# Side-chain replacements in a nanobody directed at TfoX

The site considered here, on the competence protein TfoX from Desulfitobacteriaceae, poses a problem of mixed chemistry. Leucines and tyrosines lie among acidic and basic side chains, across helix, strand and loop. A binder must cover the nonpolar surface while leaving the charged groups either paired or exposed to water.

Target sequence, possibly one domain of the protein: MSVSEGFKLFVLDQLRDLELLSTRRMFGAVAIYYDSLIFALINDDNLYFKVGPENVEDYIKAGMSPFKPFEDKPMVMPYYEVPADVLESRKKLIQWVKKSYLASEASLTKKLEVKKRRERKRMAENNSQK

Starting nanobody (VHH): QVQLVETGGGLVQPGGSLRLSCTASGFTSDILIGTWYRQAPGKQRELVAVIRILSGYTNYTDSVRGRFTISRDNTKNMVYLQMNSLKPEDTAVYYCNVDFERSWGQGTQVTVSS

The predicted pose of the binder on its target:
């Protein structure tokens, strides 16, 4: 496990006012959800928040790096490390949670629309084979 | 400071309908997520319904699915709960919440009784 219990508990305490918060262990990380929508990860005792076009610049300006789930691979995920001053300020942290939740909802909505287009295309191709 | 005001509760007979409204004053941005909770005497507050404002996604606790509808009015920053086919077990104080707001309003009493 690459997430200490102490760091996990600290993060969850900073987020304690979020009533629909839940967590799940996921391949050496802890995934954090609000209303069953993932917005954050804990890995190697760092907190990462979901980013999209509306919030990623905040992280870049703070000198934060994207989450790299595998040390030996170039893959990065759309999650950036939360700056320490943000993590330690509950008020700032909640504002950054809001933007990450929105980014996660936008990403899910886009994925569902792509899936619907693929299903319609697949059915049209099946019908044309008759 | 955000204040939440629930309205629309009342006394209704089984099978009746009520529409609850949630007003968030002091809130300067669009609502991202709206929720309704309820609390019967001696019980813990429970989630009833949720709406995600961007996608329009809704979800409900099983005991109200098909009877209750959560909705929103983006132009008024209001969240609603339409309650149909009301049952005595729906009797509770109903509370709304928006955008991870920590504070709770006074709630609105819904009483379903013959």
């Amino acid at each position: 496990m690459s997430v200490s219990e102490g760091f996990k508990l600290f993060v969850l305490d900073q987020l304690r006012d979020l009533e629909l918060l839940s967590t799940r262990r996921m391949f050496g990380a802890v995934a954090i959800y609000y209303d069953s929508l993932i917005f954050a990860l804990i890995n190697d005792d760092n907190l990462y928040f979901k980013v999209g076009p509306e919030n990623v610049e905040d992280y870049i300006k703070a000198g934060m790096s994207p989450f790299k789930p595998f040390e030996d691979k170039p893959m990065v995920m759309p999650y950036y490390e939360v700056p320490a001053d943000v993590l330690e300020s509950r008020k700032k942290l909640i504002q950054w949670v809001k933007k990450s939740y929105l980014a996660s909802e936008a990403s899910l909505t886009k994925k569902l629309e792509v899936k619907k287009r693929r299903e319609r295309k697949r059915m049209a191709e099946n019908n044309s084979q008759k | 400071q955000v204040q939440l005001v629930e309205t629309g509760g009342g006394l209704v007979q089984p099978g009746g309908s009520l529409r609850l409204s949630c007003t968030a004053s002091g809130f300067t941005s669009d609502i991202l997520i709206g929720t309704w909770y309820r609390q019967a005497p001696g019980k813990q507050r429970e989630l009833v319904a949720v709406i995600r404002i961007l996608s329009g996604y809704t979800n409900y606790t099983d005991s109200v699915r098909g009877r209750f509808t959560i909705s929103r009015d983006n132009t008024k920053n209001m969240v609603y709960l339409q309650m149909n086919s009301l049952k005595p077990e729906d009797t509770a104080v109903y509370y709304c919440n928006v955008d991870f707001e920590r504070s709770w309003g006074q709630g609105t009493q819904v009483t379903v009784s013959s």

All structures and binding effects described here are predicted by computation, and none is measured. Residues are numbered sequentially along each chain, without an antibody numbering scheme. Each candidate makes one replacement in the incumbent, the best design so far, which is initially the starting nanobody.

## 1. S55R

S55R, in the binder's CDR2, scores below the incumbent. The serine lies against target E105 and hydrogen-bonds to it through both side chain and backbone. Arginine could in principle pair with that glutamate, but the candidate has no reliable pose to show such a contact.

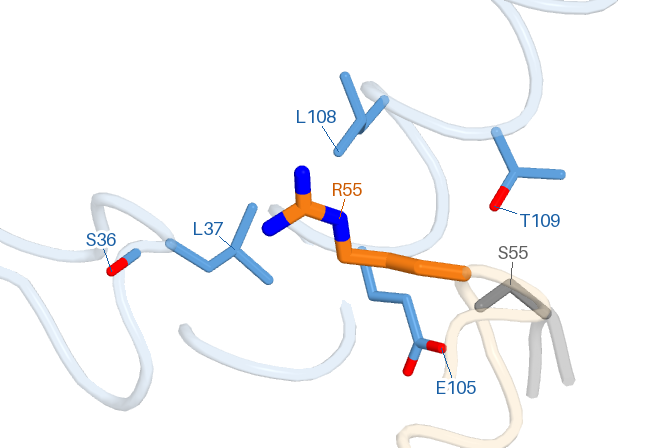
S55R overlaid on the incumbent's pose, with the old side chain gray, the new one orange and target residues, including E105, L108 and T109, blue. Only one of the repeated predictions is pictured each time, with dashes for its possible hydrogen bonds; the text follows the consensus of the predictions, so the two can differ.

## 2. S55Y

S55Y is predicted to destabilize the complex. Tyrosine retains a hydroxyl but holds it much farther from the backbone, probably too far to reproduce serine's bond to target E105. Its actual placement is uncertain.

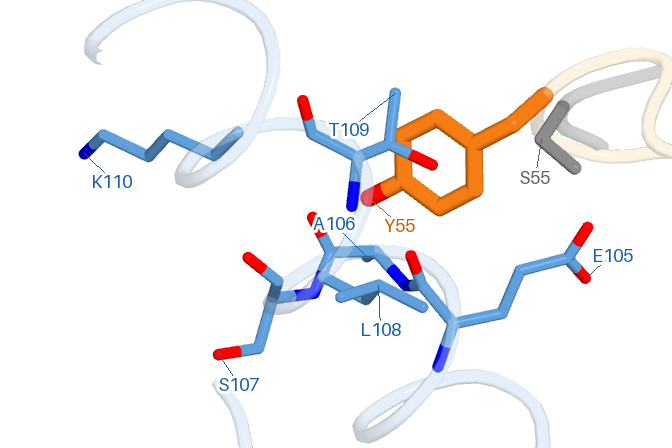
S55Y superimposed on the incumbent's pose, near target E105, A106 and T109.

## 3. F100T

F100T, in CDR3, scores level with the incumbent and is not retained. Phenylalanine contacts target L18, Y34, K98 and Y101, whereas threonine touches L18 and I94. Elsewhere, binder S29 and R102 gain hydrogen bonds to target K98 and the R16 backbone, respectively, while some CDR2 contacts lapse. These changes may offset one another.

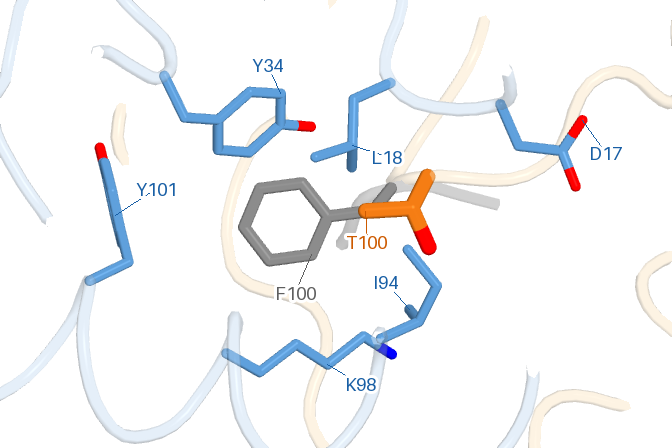
F100T among target L18, Y34, I94, K98 and Y101.

## 4. L32R

The CDR1 replacement L32R scores far below the incumbent. Leucine rests against target K98 and L102. No dependable pose emerges for arginine, but a positive charge seems poorly suited to a patch formed by a lysine and a leucine.

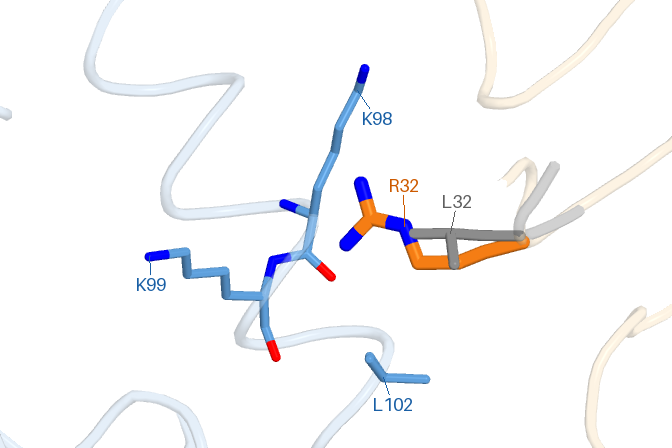
L32R laid onto the incumbent's pose, beside target K98, K99 and L102.

## 5. S55T

S55T is predicted to destabilize the complex. Threonine could offer target E105 a hydroxyl at the same reach as serine, so its added methyl group may be the obstacle. The modelled arrangement is too uncertain to confirm this.

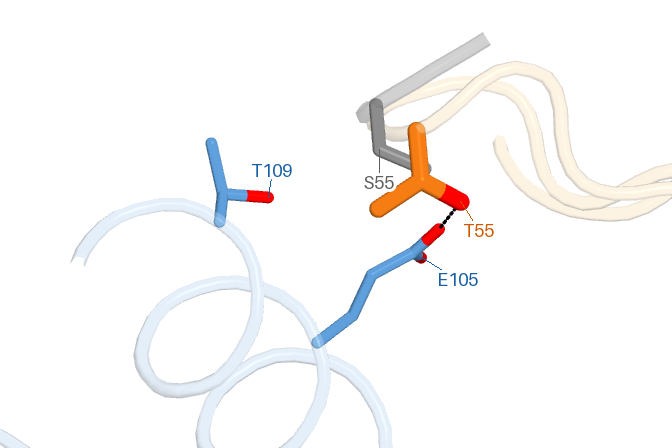
S55T with target E105 and T109.

## 6. I33W

With I33W in CDR1, the candidate scores below the incumbent. Isoleucine fits against target Y34, D35 and Y101. The much larger indole may crowd these residues, although it cannot be placed with confidence.

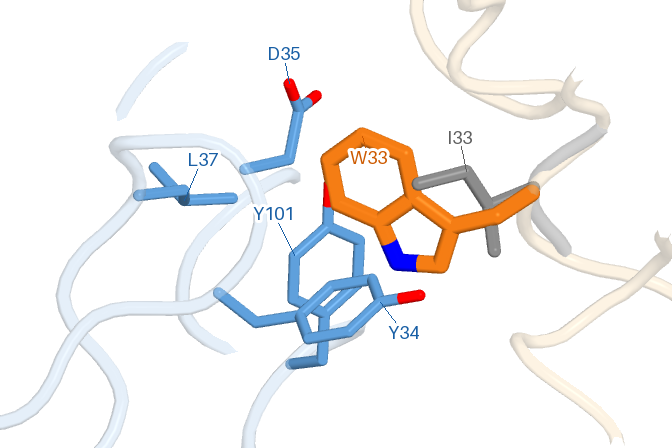
I33W overlaid on the incumbent's pose, near target Y34, D35, L37 and Y101.

## 7. R52S

R52S, in CDR2, is predicted to destabilize the complex greatly. Arginine forms a salt bridge with target D35, hydrogen-bonds to the D35 backbone and to Y101, and lies against L37 and E105. The candidate's pose is unresolved, but serine has neither the charge nor the length to rebuild this network.

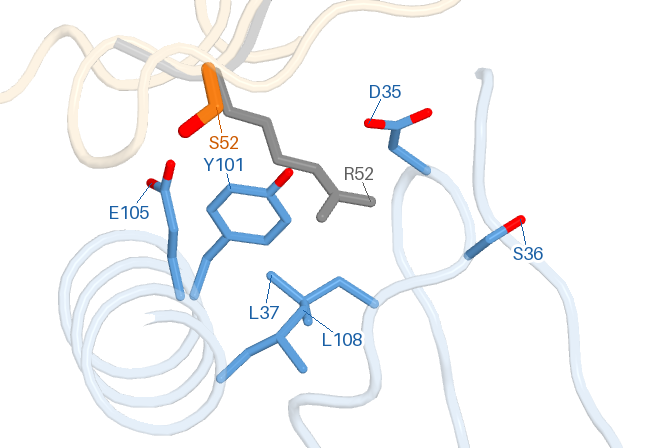
R52S placed on the incumbent's pose, with target D35, L37, Y101 and E105.

## 8. I33F

I33F scores below the incumbent. Like tryptophan, phenylalanine yields no trustworthy pose. Together the results suggest that the space beside target Y34 and Y101 suits a compact aliphatic group better than a ring.

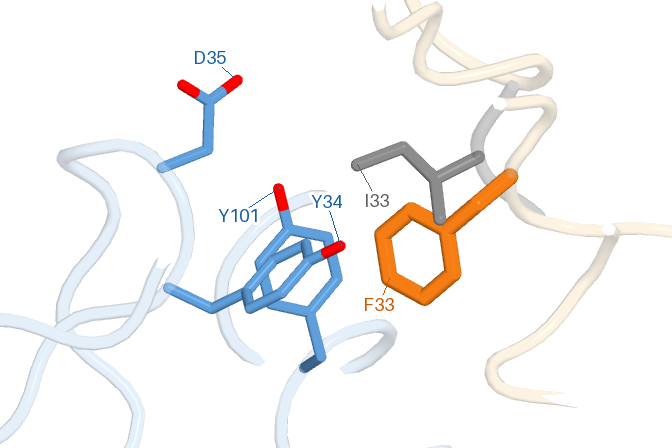
I33F beside target Y34, D35 and Y101.

## 9. R52Y

R52Y scores far below the incumbent. Tyrosine supplies bulk and a hydrogen-bond donor but cannot form arginine's salt bridge with target D35, and its position is uncertain. Since small and large neutral residues both fare badly, the charged guanidinium group probably matters.

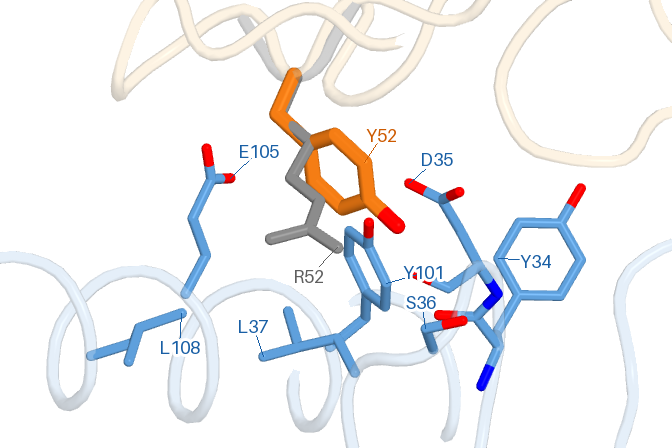
R52Y superimposed on the incumbent's pose, near target D35, L37, Y101 and E105.

## 10. L32I

L32I is predicted to stabilize the complex greatly, and this candidate becomes the incumbent. Isoleucine keeps the contacts with target K98 and L102 and also reaches Y101. Binder S29 gains a hydrogen bond to K98, while binder I33 loses contact with target D35. Branching nearer the backbone may fit the helix better, though the contact changes are modest for so large an effect.

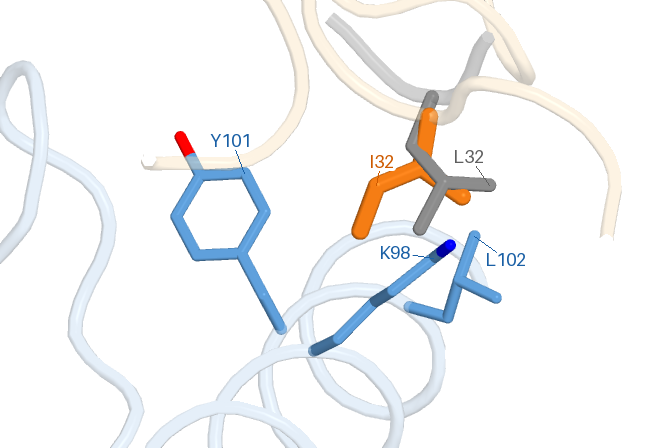
L32I against target K98, Y101 and L102.

## 11. F100Y

F100Y scores far below the new incumbent. Phenylalanine here contacts target L18, Y34, I94, V97 and K98, of which tyrosine keeps only Y34. The added hydroxyl plausibly forces the ring out of a largely nonpolar recess, a difficulty that the smaller threonine would avoid.

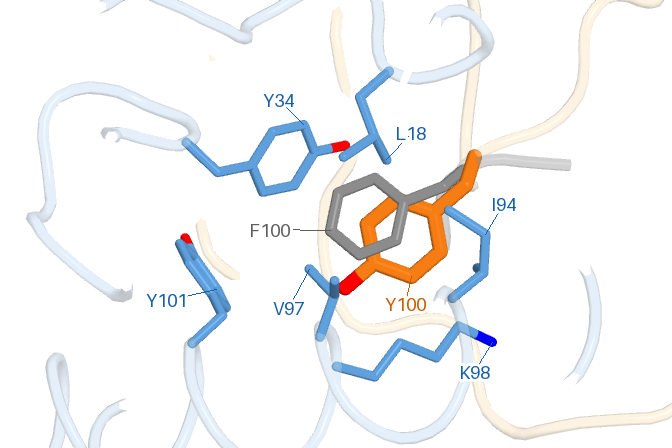
F100Y among target L18, Y34, I94, V97 and K98.

## 12. R102G

R102G, in CDR3, scores above the incumbent and is carried forward with L32I. Arginine forms a salt bridge with target D17 but also sits near the positive charge of target R16. Glycine scarcely reaches D17, and binder F100 loses contact with target I94. Relief of repulsion may outweigh these losses.

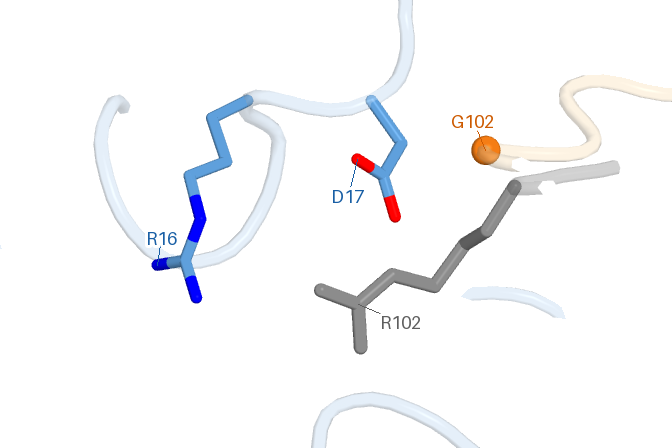
R102G near target R16 and D17.

## 13. I53V

I53V, in CDR2, leaves predicted stability essentially unchanged, and the incumbent stands. Both side chains only graze target E105, so removing a methyl group presumably alters little at the interface.

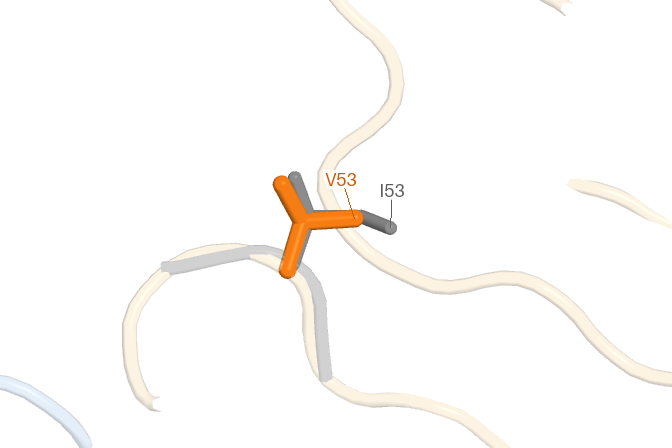
I53V, with no target residue near enough to be drawn.

## 14. S55F

A large destabilization of the complex is predicted for S55F. Phenylalanine touches target T109 but gives up serine's hydrogen bonds and packing with E105. The new contact appears to be poor compensation, consistent with a preference for a small, unbranched polar residue here.

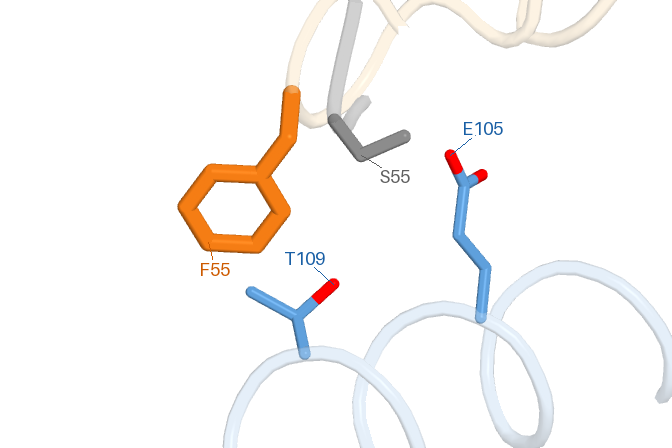
S55F with target E105 and T109.

## 15. D99Y

D99Y, in CDR3, scores below the incumbent. Aspartate forms a salt bridge with target K98, whereas tyrosine merely brushes target Y34. The hydrogen bond from binder S29 to K98 also disappears, as do the contacts of binder I33 and L54 with target Y101 and L102, respectively, although I33 regains D35. Depriving K98 of its polar partners is a likely cost.

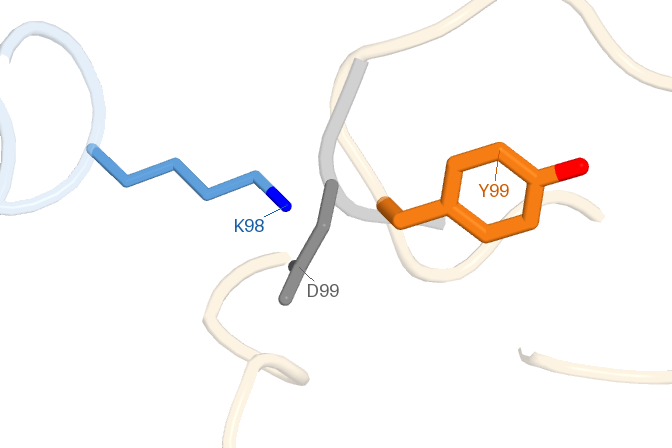
D99Y beside target K98.

## 16. G102S

G102S scores about the same as the incumbent, so glycine stays. Serine makes fuller contact with target D17, and binder F100 regains target I94, without evident benefit. The earlier gain at this position therefore seems to owe more to removing arginine than to glycine's flexibility.

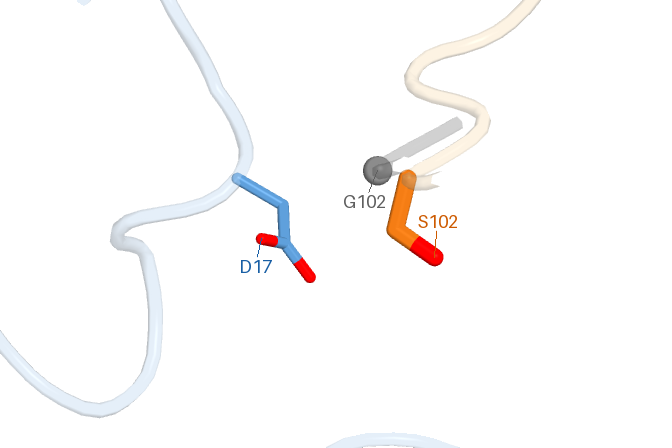
G102S next to target D17.

## 17. E101I

E101I, in CDR3, is predicted to stabilize the complex and joins L32I+R102G in the incumbent. Either residue makes only marginal contact with target D17, so direct contacts do not explain the gain. Elsewhere, binder Y37, in the framework, gains a hydrogen bond to target E19 as binder W104 loses contact with it, and F100 recovers target I94. These shifts may contribute, as may removing a negative charge near an acidic loop.

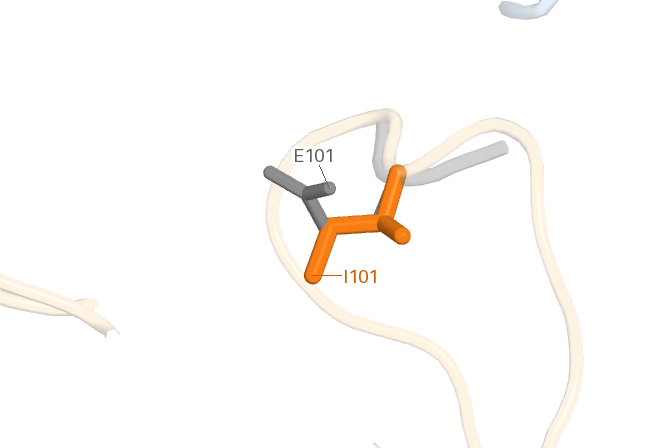
E101I, with no target residue close enough to appear.

## 18. V50P

V50P, in CDR2, scores far below the incumbent. Proline preserves valine's contact with target D35, and new backbone hydrogen bonds link binder I31 to target K98 and binder I53 and L54 to target E105. However, binder I32 loses target K98 and L102, and I33 loses target Y34. Proline's constrained backbone may shift the binding loops at the expense of CDR1 packing.

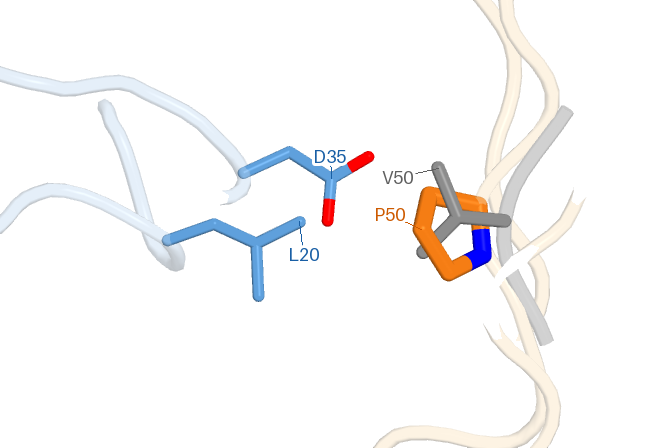
V50P near target L20 and D35.

## The final design and the site's preferences

The best design is L32I+R102G+E101I. It scores far above the starting nanobody, and its interface is predicted with confidence.

Final sequence: QVQLVETGGGLVQPGGSLRLSCTASGFTSDIIIGTWYRQAPGKQRELVAVIRILSGYTNYTDSVRGRFTISRDNTKNMVYLQMNSLKPEDTAVYYCNVDFIGSWGQGTQVTVSS

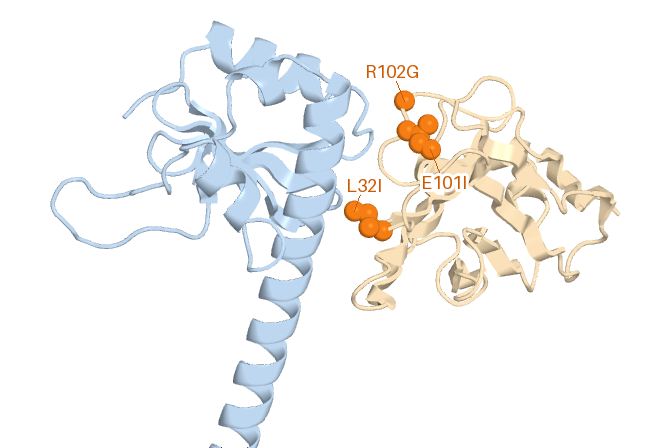
The whole final complex, with the target pale blue, the binder pale orange and the side chains of L32I+R102G+E101I as orange spheres.

The predictions favor closely fitted nonpolar side chains along the target helix. Binder I32 covers target K98 and L102, and binder I33 meets Y34 and Y101. Binder F100 occupies the recess lined by L18, Y34, I94 and V97, although threonine is tolerated there in the starting design. Binder L47 and L54 add packing, but neither is tested by replacement.

Around these contacts, the favored design gives target charges specific partners: binder R52 for D35, S55 for E105, D99 and S29 for K98, and Y37 for E19. At the edge of the interface, uncharged residues do better, with isoleucine at binder position 101 and glycine or serine at 102. A salt bridge there appears not to be worth a nearby like charge.

In the binder, the predictions disfavor arginine at 32, aromatic rings at 33, proline at 50, tyrosine at 100, side chains larger than serine at 55, and loss of the charge at 52 or 99.